# Side-chain mutations in a minibinder against an RNase III domain-containing protein

The site on this RNase III domain-containing protein from the TACK group posed a problem of mixed chemistry. A binder had to cover the target's aromatic Phe26, Phe39 and Trp83 while accommodating the hydroxyls of Ser22, Ser29 and Ser33 and the charges of Glu18, Arg34 and Arg43. The starting design, an 88-residue minibinder, met this surface with its first and third helices.

Target sequence: MVDYSSLSSVLMDKGLAELGDSLVNFLYSAAKSRVLGKFCGERVSNKVLAEALRRAGLRAELPRRVDVHVRGDAAEALIAYAWVSNLLRIDEAIDFLASHLERRLGEGEFEASIIAFSELLKLIWERFK

Starting binder sequence: DDIDIDEIIDEVIEIFTGVLDAVRDILVNGDDSDDVLRKVRRFLTTLVRIRDELGDDDDADDAKAWIASAARQLQRILNIVQRAADDD

All structures and outcomes were computed, not measured, with each predicted complex judged at its interface. Every mutant was made from, and compared with, the working design, meaning the best binder up to that point.

## Leucine 27 to phenylalanine, tryptophan 66 to glutamate, isoleucine 77 to proline and arginine 83 to proline

Predicted affinity was far lower, and the mutant could not be placed reliably on the target. The binder's Trp66 had hydrogen-bonded to target Ser29, Ser33 and the Cys40 backbone while covering Phe39. Glutamate put a charge in place of that ring, and the prolines probably disrupted the third helix, but the effects could not be separated.

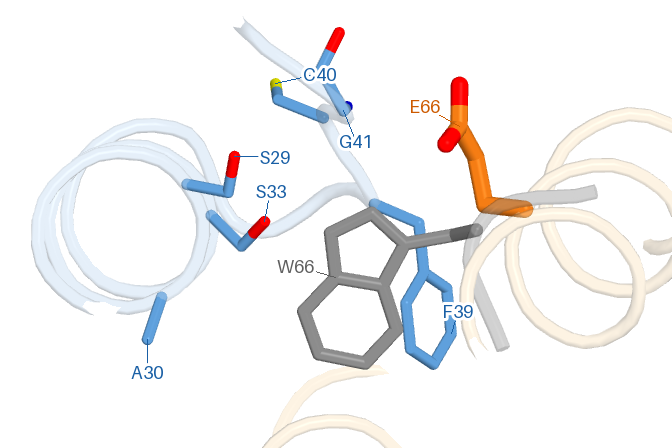
Tryptophan 66 to glutamate near target Ser29, Ser33 and Phe39, with the old side chain gray, the new one orange and target residues blue. Only one of the repeated predictions is pictured each time, with dashes for its possible hydrogen bonds; the description keeps to bonds found in a majority of the models.

## Isoleucine 13 to glutamate and leucine 20 to tyrosine

Computed binding held level. Binder Glu13 formed a salt bridge with target Arg34 but also approached the like-charged Asp91, which may have offset it. Binder Tyr20 kept leucine's packing on target Trp83 and Ile90 and added hydrogen bonds to the backbone of Leu19 and Leu23, without net benefit to the mutant.

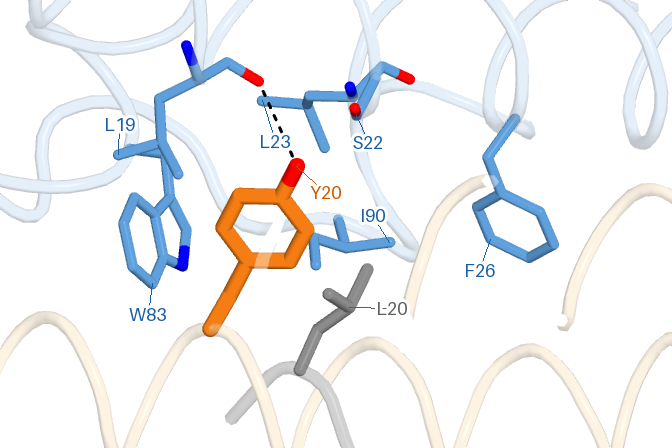
Leucine 20 to tyrosine among target Leu19, Leu23, Trp83 and Ile90.

## Tryptophan 66 to tyrosine and isoleucine 80 to valine

The modelled interaction was essentially unchanged. Binder Tyr66 lost tryptophan's hydrogen bonds but still lay against target Phe39 and Cys40, suggesting that aromatic packing mattered more here. The shorter Val80 kept target Glu18 and let go of Leu19.

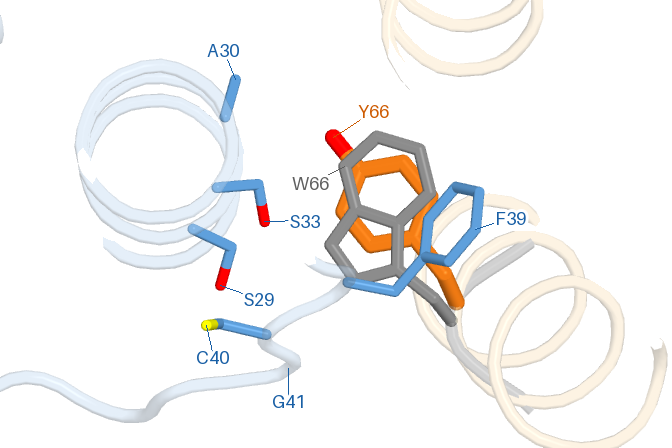
Tryptophan 66 to tyrosine beside target Ser29, Phe39 and Cys40.

## Isoleucine 5 to leucine and aspartate 62 to glutamine

Predicted affinity was higher, and this mutant became the working design. Both new residues only grazed target Phe39, but binder Val12 now packed against that ring, and Trp66 against target Ser29 and Ala30. Removing a charge near the ring may have helped, although neither mutation was tested alone.

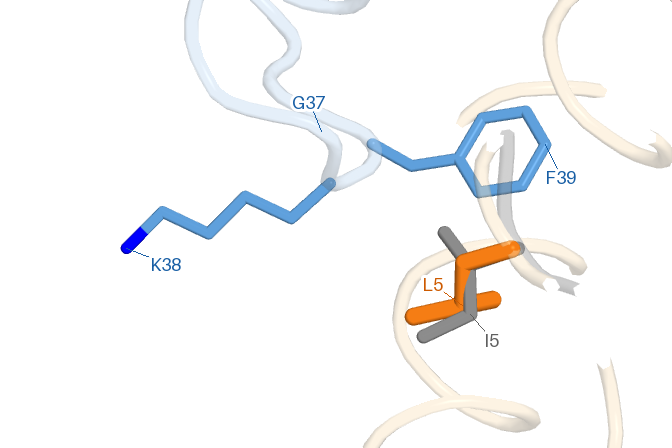
Isoleucine 5 to leucine beside target Gly37, Lys38 and Phe39.

## Isoleucine 9 to proline, isoleucine 13 to tyrosine, phenylalanine 16 to isoleucine and leucine 27 to alanine

Computed binding fell steeply. Binder Ile9 had stretched from target Ser33 to Phe39, whereas proline reached only Phe39 and probably distorted the first helix. Binder Tyr13 hydrogen-bonded to the target's Ala30 backbone, but Ala27 scarcely reached target Val84, and the salt bridge from binder Asp10 to target Arg34 disappeared.

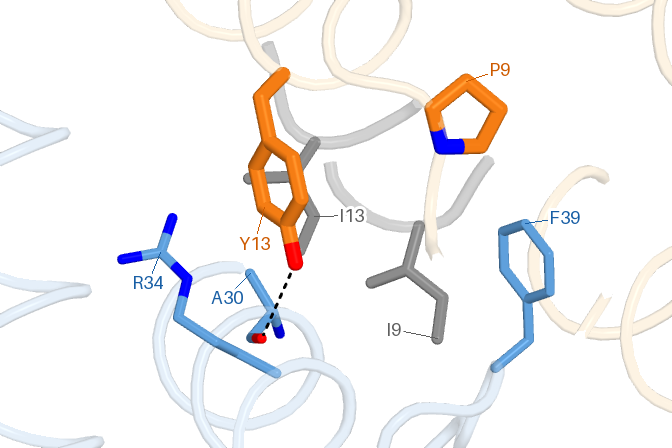
Isoleucine 9 to proline and isoleucine 13 to tyrosine near target Ala30, Arg34 and Phe39, with the old binder superimposed on the new pose.

## Isoleucine 9 to valine, tryptophan 66 to phenylalanine and alanine 84 to tyrosine

This mutant was inferior by the score. Binder Val9 retained only target Phe39, while Phe66 covered Ser29, Ala30 and Phe39 without hydrogen bonds. Binder Tyr84 newly reached target Gly15 and the Leu16 backbone. No single mutation could be blamed.

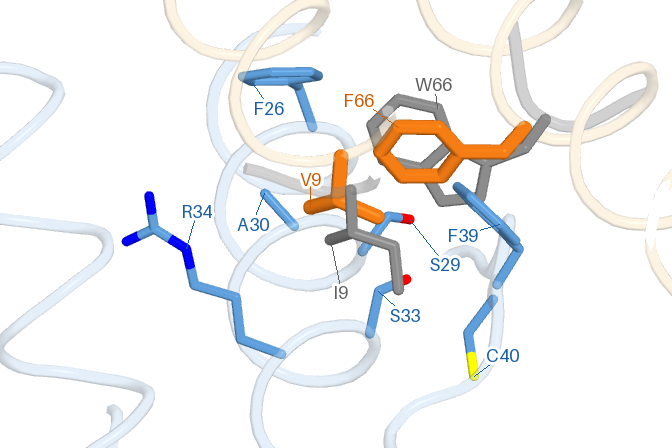
Tryptophan 66 to phenylalanine and isoleucine 9 to valine near target Ser29, Ala30 and Phe39.

## Isoleucine 8 to valine and glutamine 73 to asparagine

Predicted affinity stayed about the same. Binder Val8 still rested on target Phe39. The shorter amide of Asn73 remained against target Ser22 but no longer hydrogen-bonded to it, so that bond appeared dispensable.

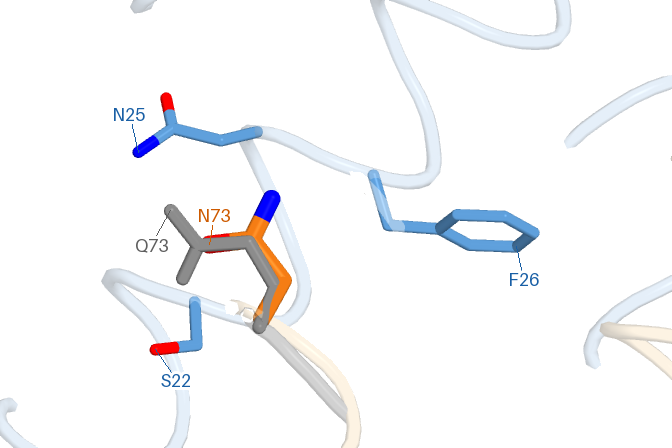
Glutamine 73 to asparagine beside target Ser22, Asn25 and Phe26.

## Isoleucine 8 to valine and alanine 63 to valine

The modelled interaction became much weaker. Because Val8 had just been tolerated, Val63 was the likelier cause. Both valines touched target Phe39, but binder Ala70 lost target Phe26 and binder Ile77 lost target Leu23, as though the branched side chain had propped the third helix away.

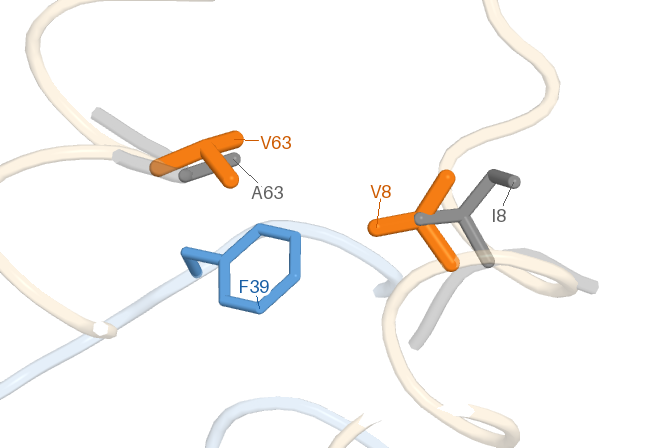
Isoleucine 8 to valine and alanine 63 to valine around target Phe39.

## Isoleucine 13 to valine and glutamine 73 to asparagine

Computed binding went down. Binder Val13 exchanged target Ala30 and Arg34 for Phe26 and Ile94, and binder Ile9 withdrew from the target's Gly37 to Phe39 loop. With Asn73 previously tolerated, Val13 seemed to fit poorly in this particular background.

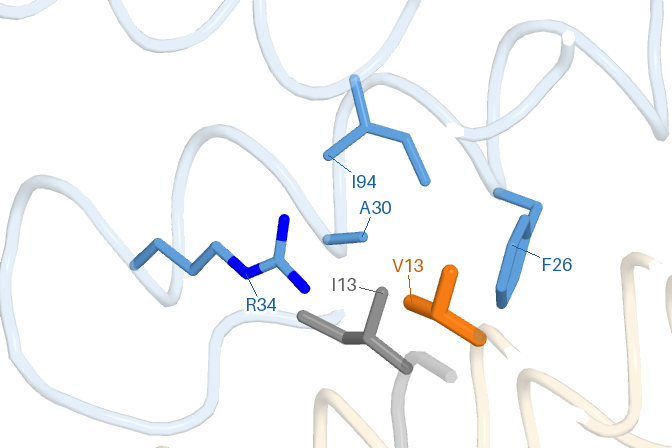
Isoleucine 13 to valine among target Phe26, Ala30, Arg34 and Ile94.

## Isoleucine 8 to leucine, valine 12 to leucine, glutamine 62 to asparagine and alanine 63 to serine

Predicted affinity was much lower. Binder Leu8, Leu12 and Ser63 all still packed on target Phe39, yet distant contacts with target Leu23, Trp83 and Val84 were lost. Reshaping the cluster around the ring, including a polar hydroxyl at position 63, may have tilted the binder.

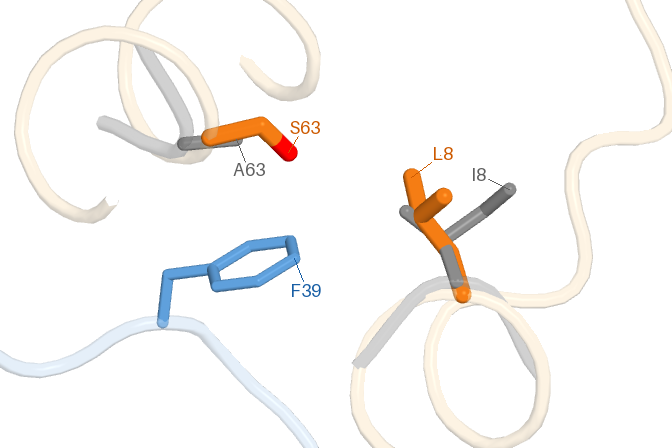
Alanine 63 to serine and isoleucine 8 to leucine around target Phe39.

## Isoleucine 9 to valine, tryptophan 66 to phenylalanine and glutamine 73 to asparagine

By the score, this mutant was comparable to the working design. Binder Val9 and Phe66 again made reduced contacts, but binder Ile3 gained target Phe39, Leu5 gained Gly37, and Val12 moved from Phe39 to Phe26. This repacking may have compensated for the smaller side chains.

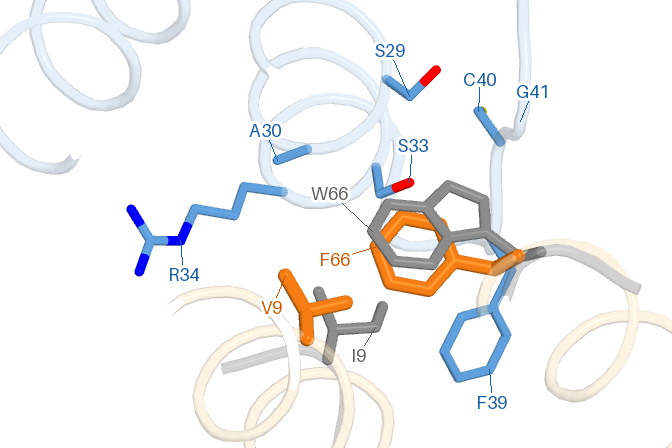
Tryptophan 66 to phenylalanine and isoleucine 9 to valine near target Ser29, Ser33 and Phe39.

## Glutamine 73 to asparagine and alanine 84 to tyrosine

Computed binding hardly moved. Binder Tyr84 hydrogen-bonded to the backbone of target Gly15 and Leu16, while binder residues 73 and 76 lost their hydrogen bonds to target Ser22. Tyrosine was thus tolerated here, and its earlier setback probably depended on the accompanying mutations.

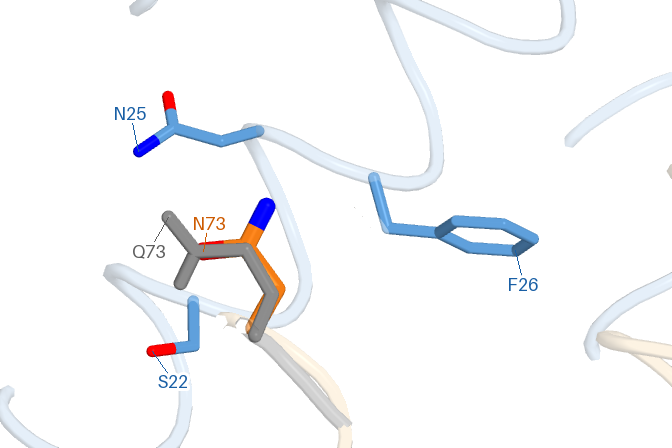
Glutamine 73 to asparagine near target Ser22 and Phe26.

## Aspartate 10 to glutamate, glutamine 62 to methionine, alanine 63 to arginine and isoleucine 77 to valine

The modelled interaction weakened greatly. Binder Glu10 preserved the salt bridge to target Arg34, but Arg63 brought bulk and charge against target Phe39. Binder Ile77 had nestled among target Leu19, Ser22, Leu23 and Trp83, whereas valine merely brushed Leu19 and Ser22. Crowding at one position and underfilling at the other were both plausible causes.

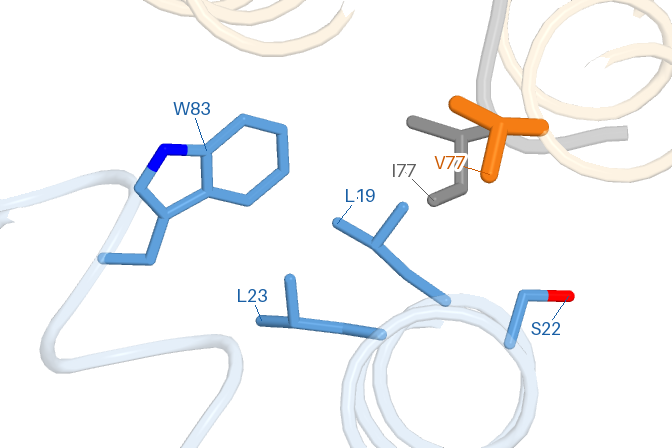
Isoleucine 77 to valine among target Leu19, Ser22, Leu23 and Trp83.

## Valine 40 to isoleucine, tryptophan 66 to phenylalanine and glutamine 73 to asparagine

Computed binding went up, and all three mutations entered the working design. Binder Phe66 covered target Ser29, Ala30 and Phe39, while binder Ile3, Leu5 and Val12 repacked as in the earlier mutant combining Phe66 with Asn73. Ile40, in the binder's second helix, made no lasting target contact, so any contribution was presumably indirect.

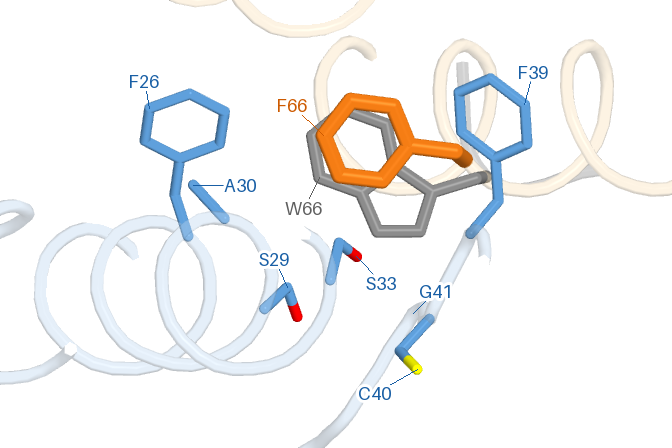
Tryptophan 66 to phenylalanine beside target Ser29, Ala30 and Phe39.

## Aspartate 59 to glutamate and arginine 76 to asparagine

Predicted affinity dropped sharply. Binder residue 59 had no stable target contact in either form. Binder Arg76, although close to target Arg43, had formed a salt bridge with Asp21, and asparagine offered only a hydrogen bond to Ser22. Losing the long, positive side chain was the likelier cause.

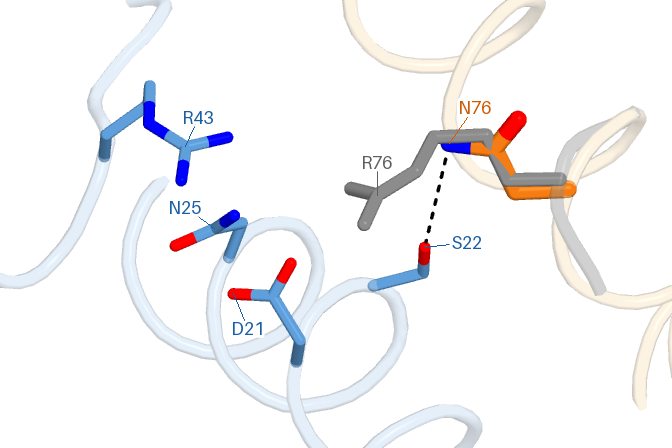
Arginine 76 to asparagine near target Asp21, Ser22 and Arg43.

## Isoleucine 13 to leucine, phenylalanine 16 to leucine, glutamine 62 to proline and alanine 70 to valine

The mutant was far inferior by the score. Binder Leu13 kept target Ala30 but lost Phe26 and Ile94. Against target Phe26, Leu16 removed an aromatic partner and Val70 added bulk, while Pro62 loosened contact with target Phe39 and may have strained its helix. Their individual shares remained unresolved.

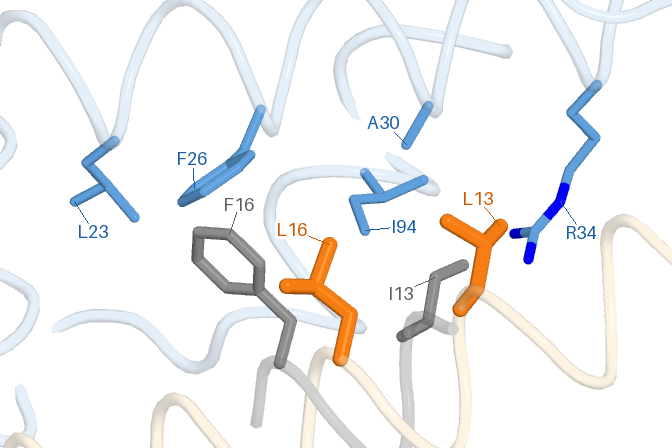
Isoleucine 13 to leucine and phenylalanine 16 to leucine near target Phe26, Ala30 and Ile94.

## Isoleucine 9 to valine, isoleucine 13 to valine, aspartate 59 to glutamate and alanine 71 to glycine

The modelled interaction grew stronger, and the mutant replaced the working design. Binder Val9 kept target Arg34 and Phe39, Val13 kept Phe26 and Ile94, and Ile80 gained Leu19. Binder Glu59 only skimmed target Phe39, and Gly71 made no stable contact. These contacts did not explain the gain, but Val13, unfavorable earlier, evidently suited this combination.

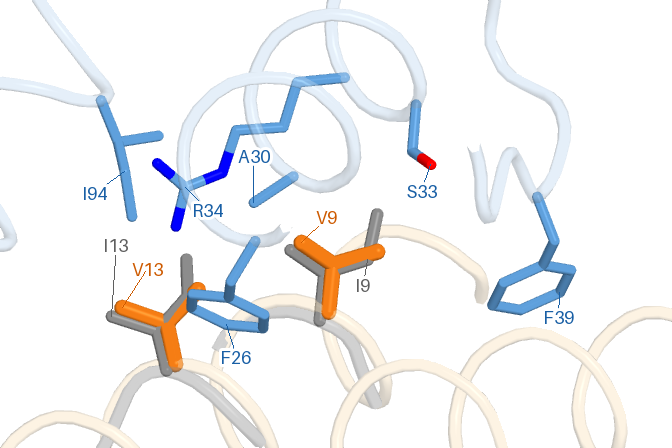
Isoleucine 13 to valine and isoleucine 9 to valine near target Phe26, Arg34, Phe39 and Ile94.

## Glutamate 14 to aspartate, serine 33 to alanine and arginine 76 to asparagine

Predicted affinity was lower. Binder residues 14 and 33 lay outside the interface. Asn76 again hydrogen-bonded to target Ser22 and removed the like charge near Arg43. Arginine had shown no salt bridge in this working design, so contacts alone did not account for the repeated decline with asparagine.

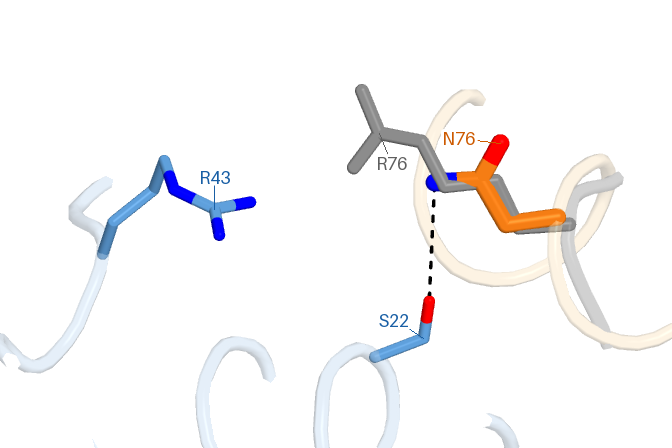
Arginine 76 to asparagine near target Ser22 and Arg43.

## What the target asked of a binder

The best design was far superior to the start by the score and had a confidently predicted interface. It carried Leu5, Val9, Val13, Ile40, Glu59, Gln62, Phe66, Gly71 and Asn73.

Final binder sequence: DDIDLDEIVDEVVEIFTGVLDAVRDILVNGDDSDDVLRKIRRFLTTLVRIRDELGDDDEADQAKAFIASAGRNLQRILNIVQRAADDD

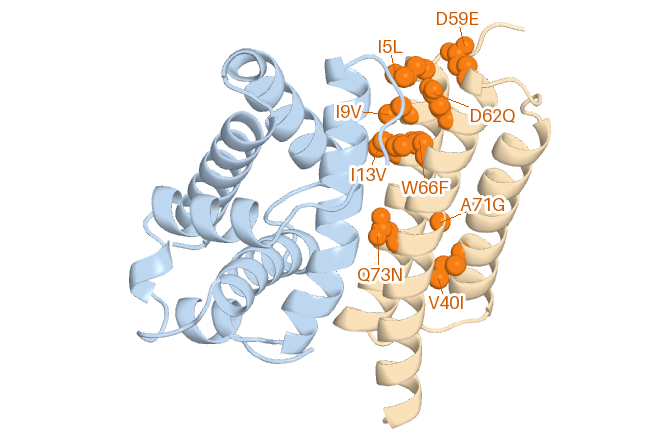
The final complex, with the target pale blue, the binder pale orange and side chains differing from the start as orange spheres.

The predictions favored enclosing target Phe39 with aliphatic residues at binder positions 3, 5, 8 and 9, alanine at 63 and an aromatic ring at 66, which did not need to form hydrogen bonds. Target Phe26 was covered by binder Val12, Val13, Phe16 and Ala70. Binder Leu20, Val23 and Arg24 met target Trp83, and Ile77 and Ile80 met target Leu19. At the edges, binder Asp10 paired with target Arg34 and binder Arg83 with target Glu18, while arginine was preferred to asparagine at position 76.

The predictions disfavored every mutant that replaced binder Ala63, Phe16 or Ile77 or put proline in an interface helix, although these changes always came with others. Additional hydrogen bonds brought no evident benefit, and smaller side chains at binder positions 9 and 13 were favored only in the right combination.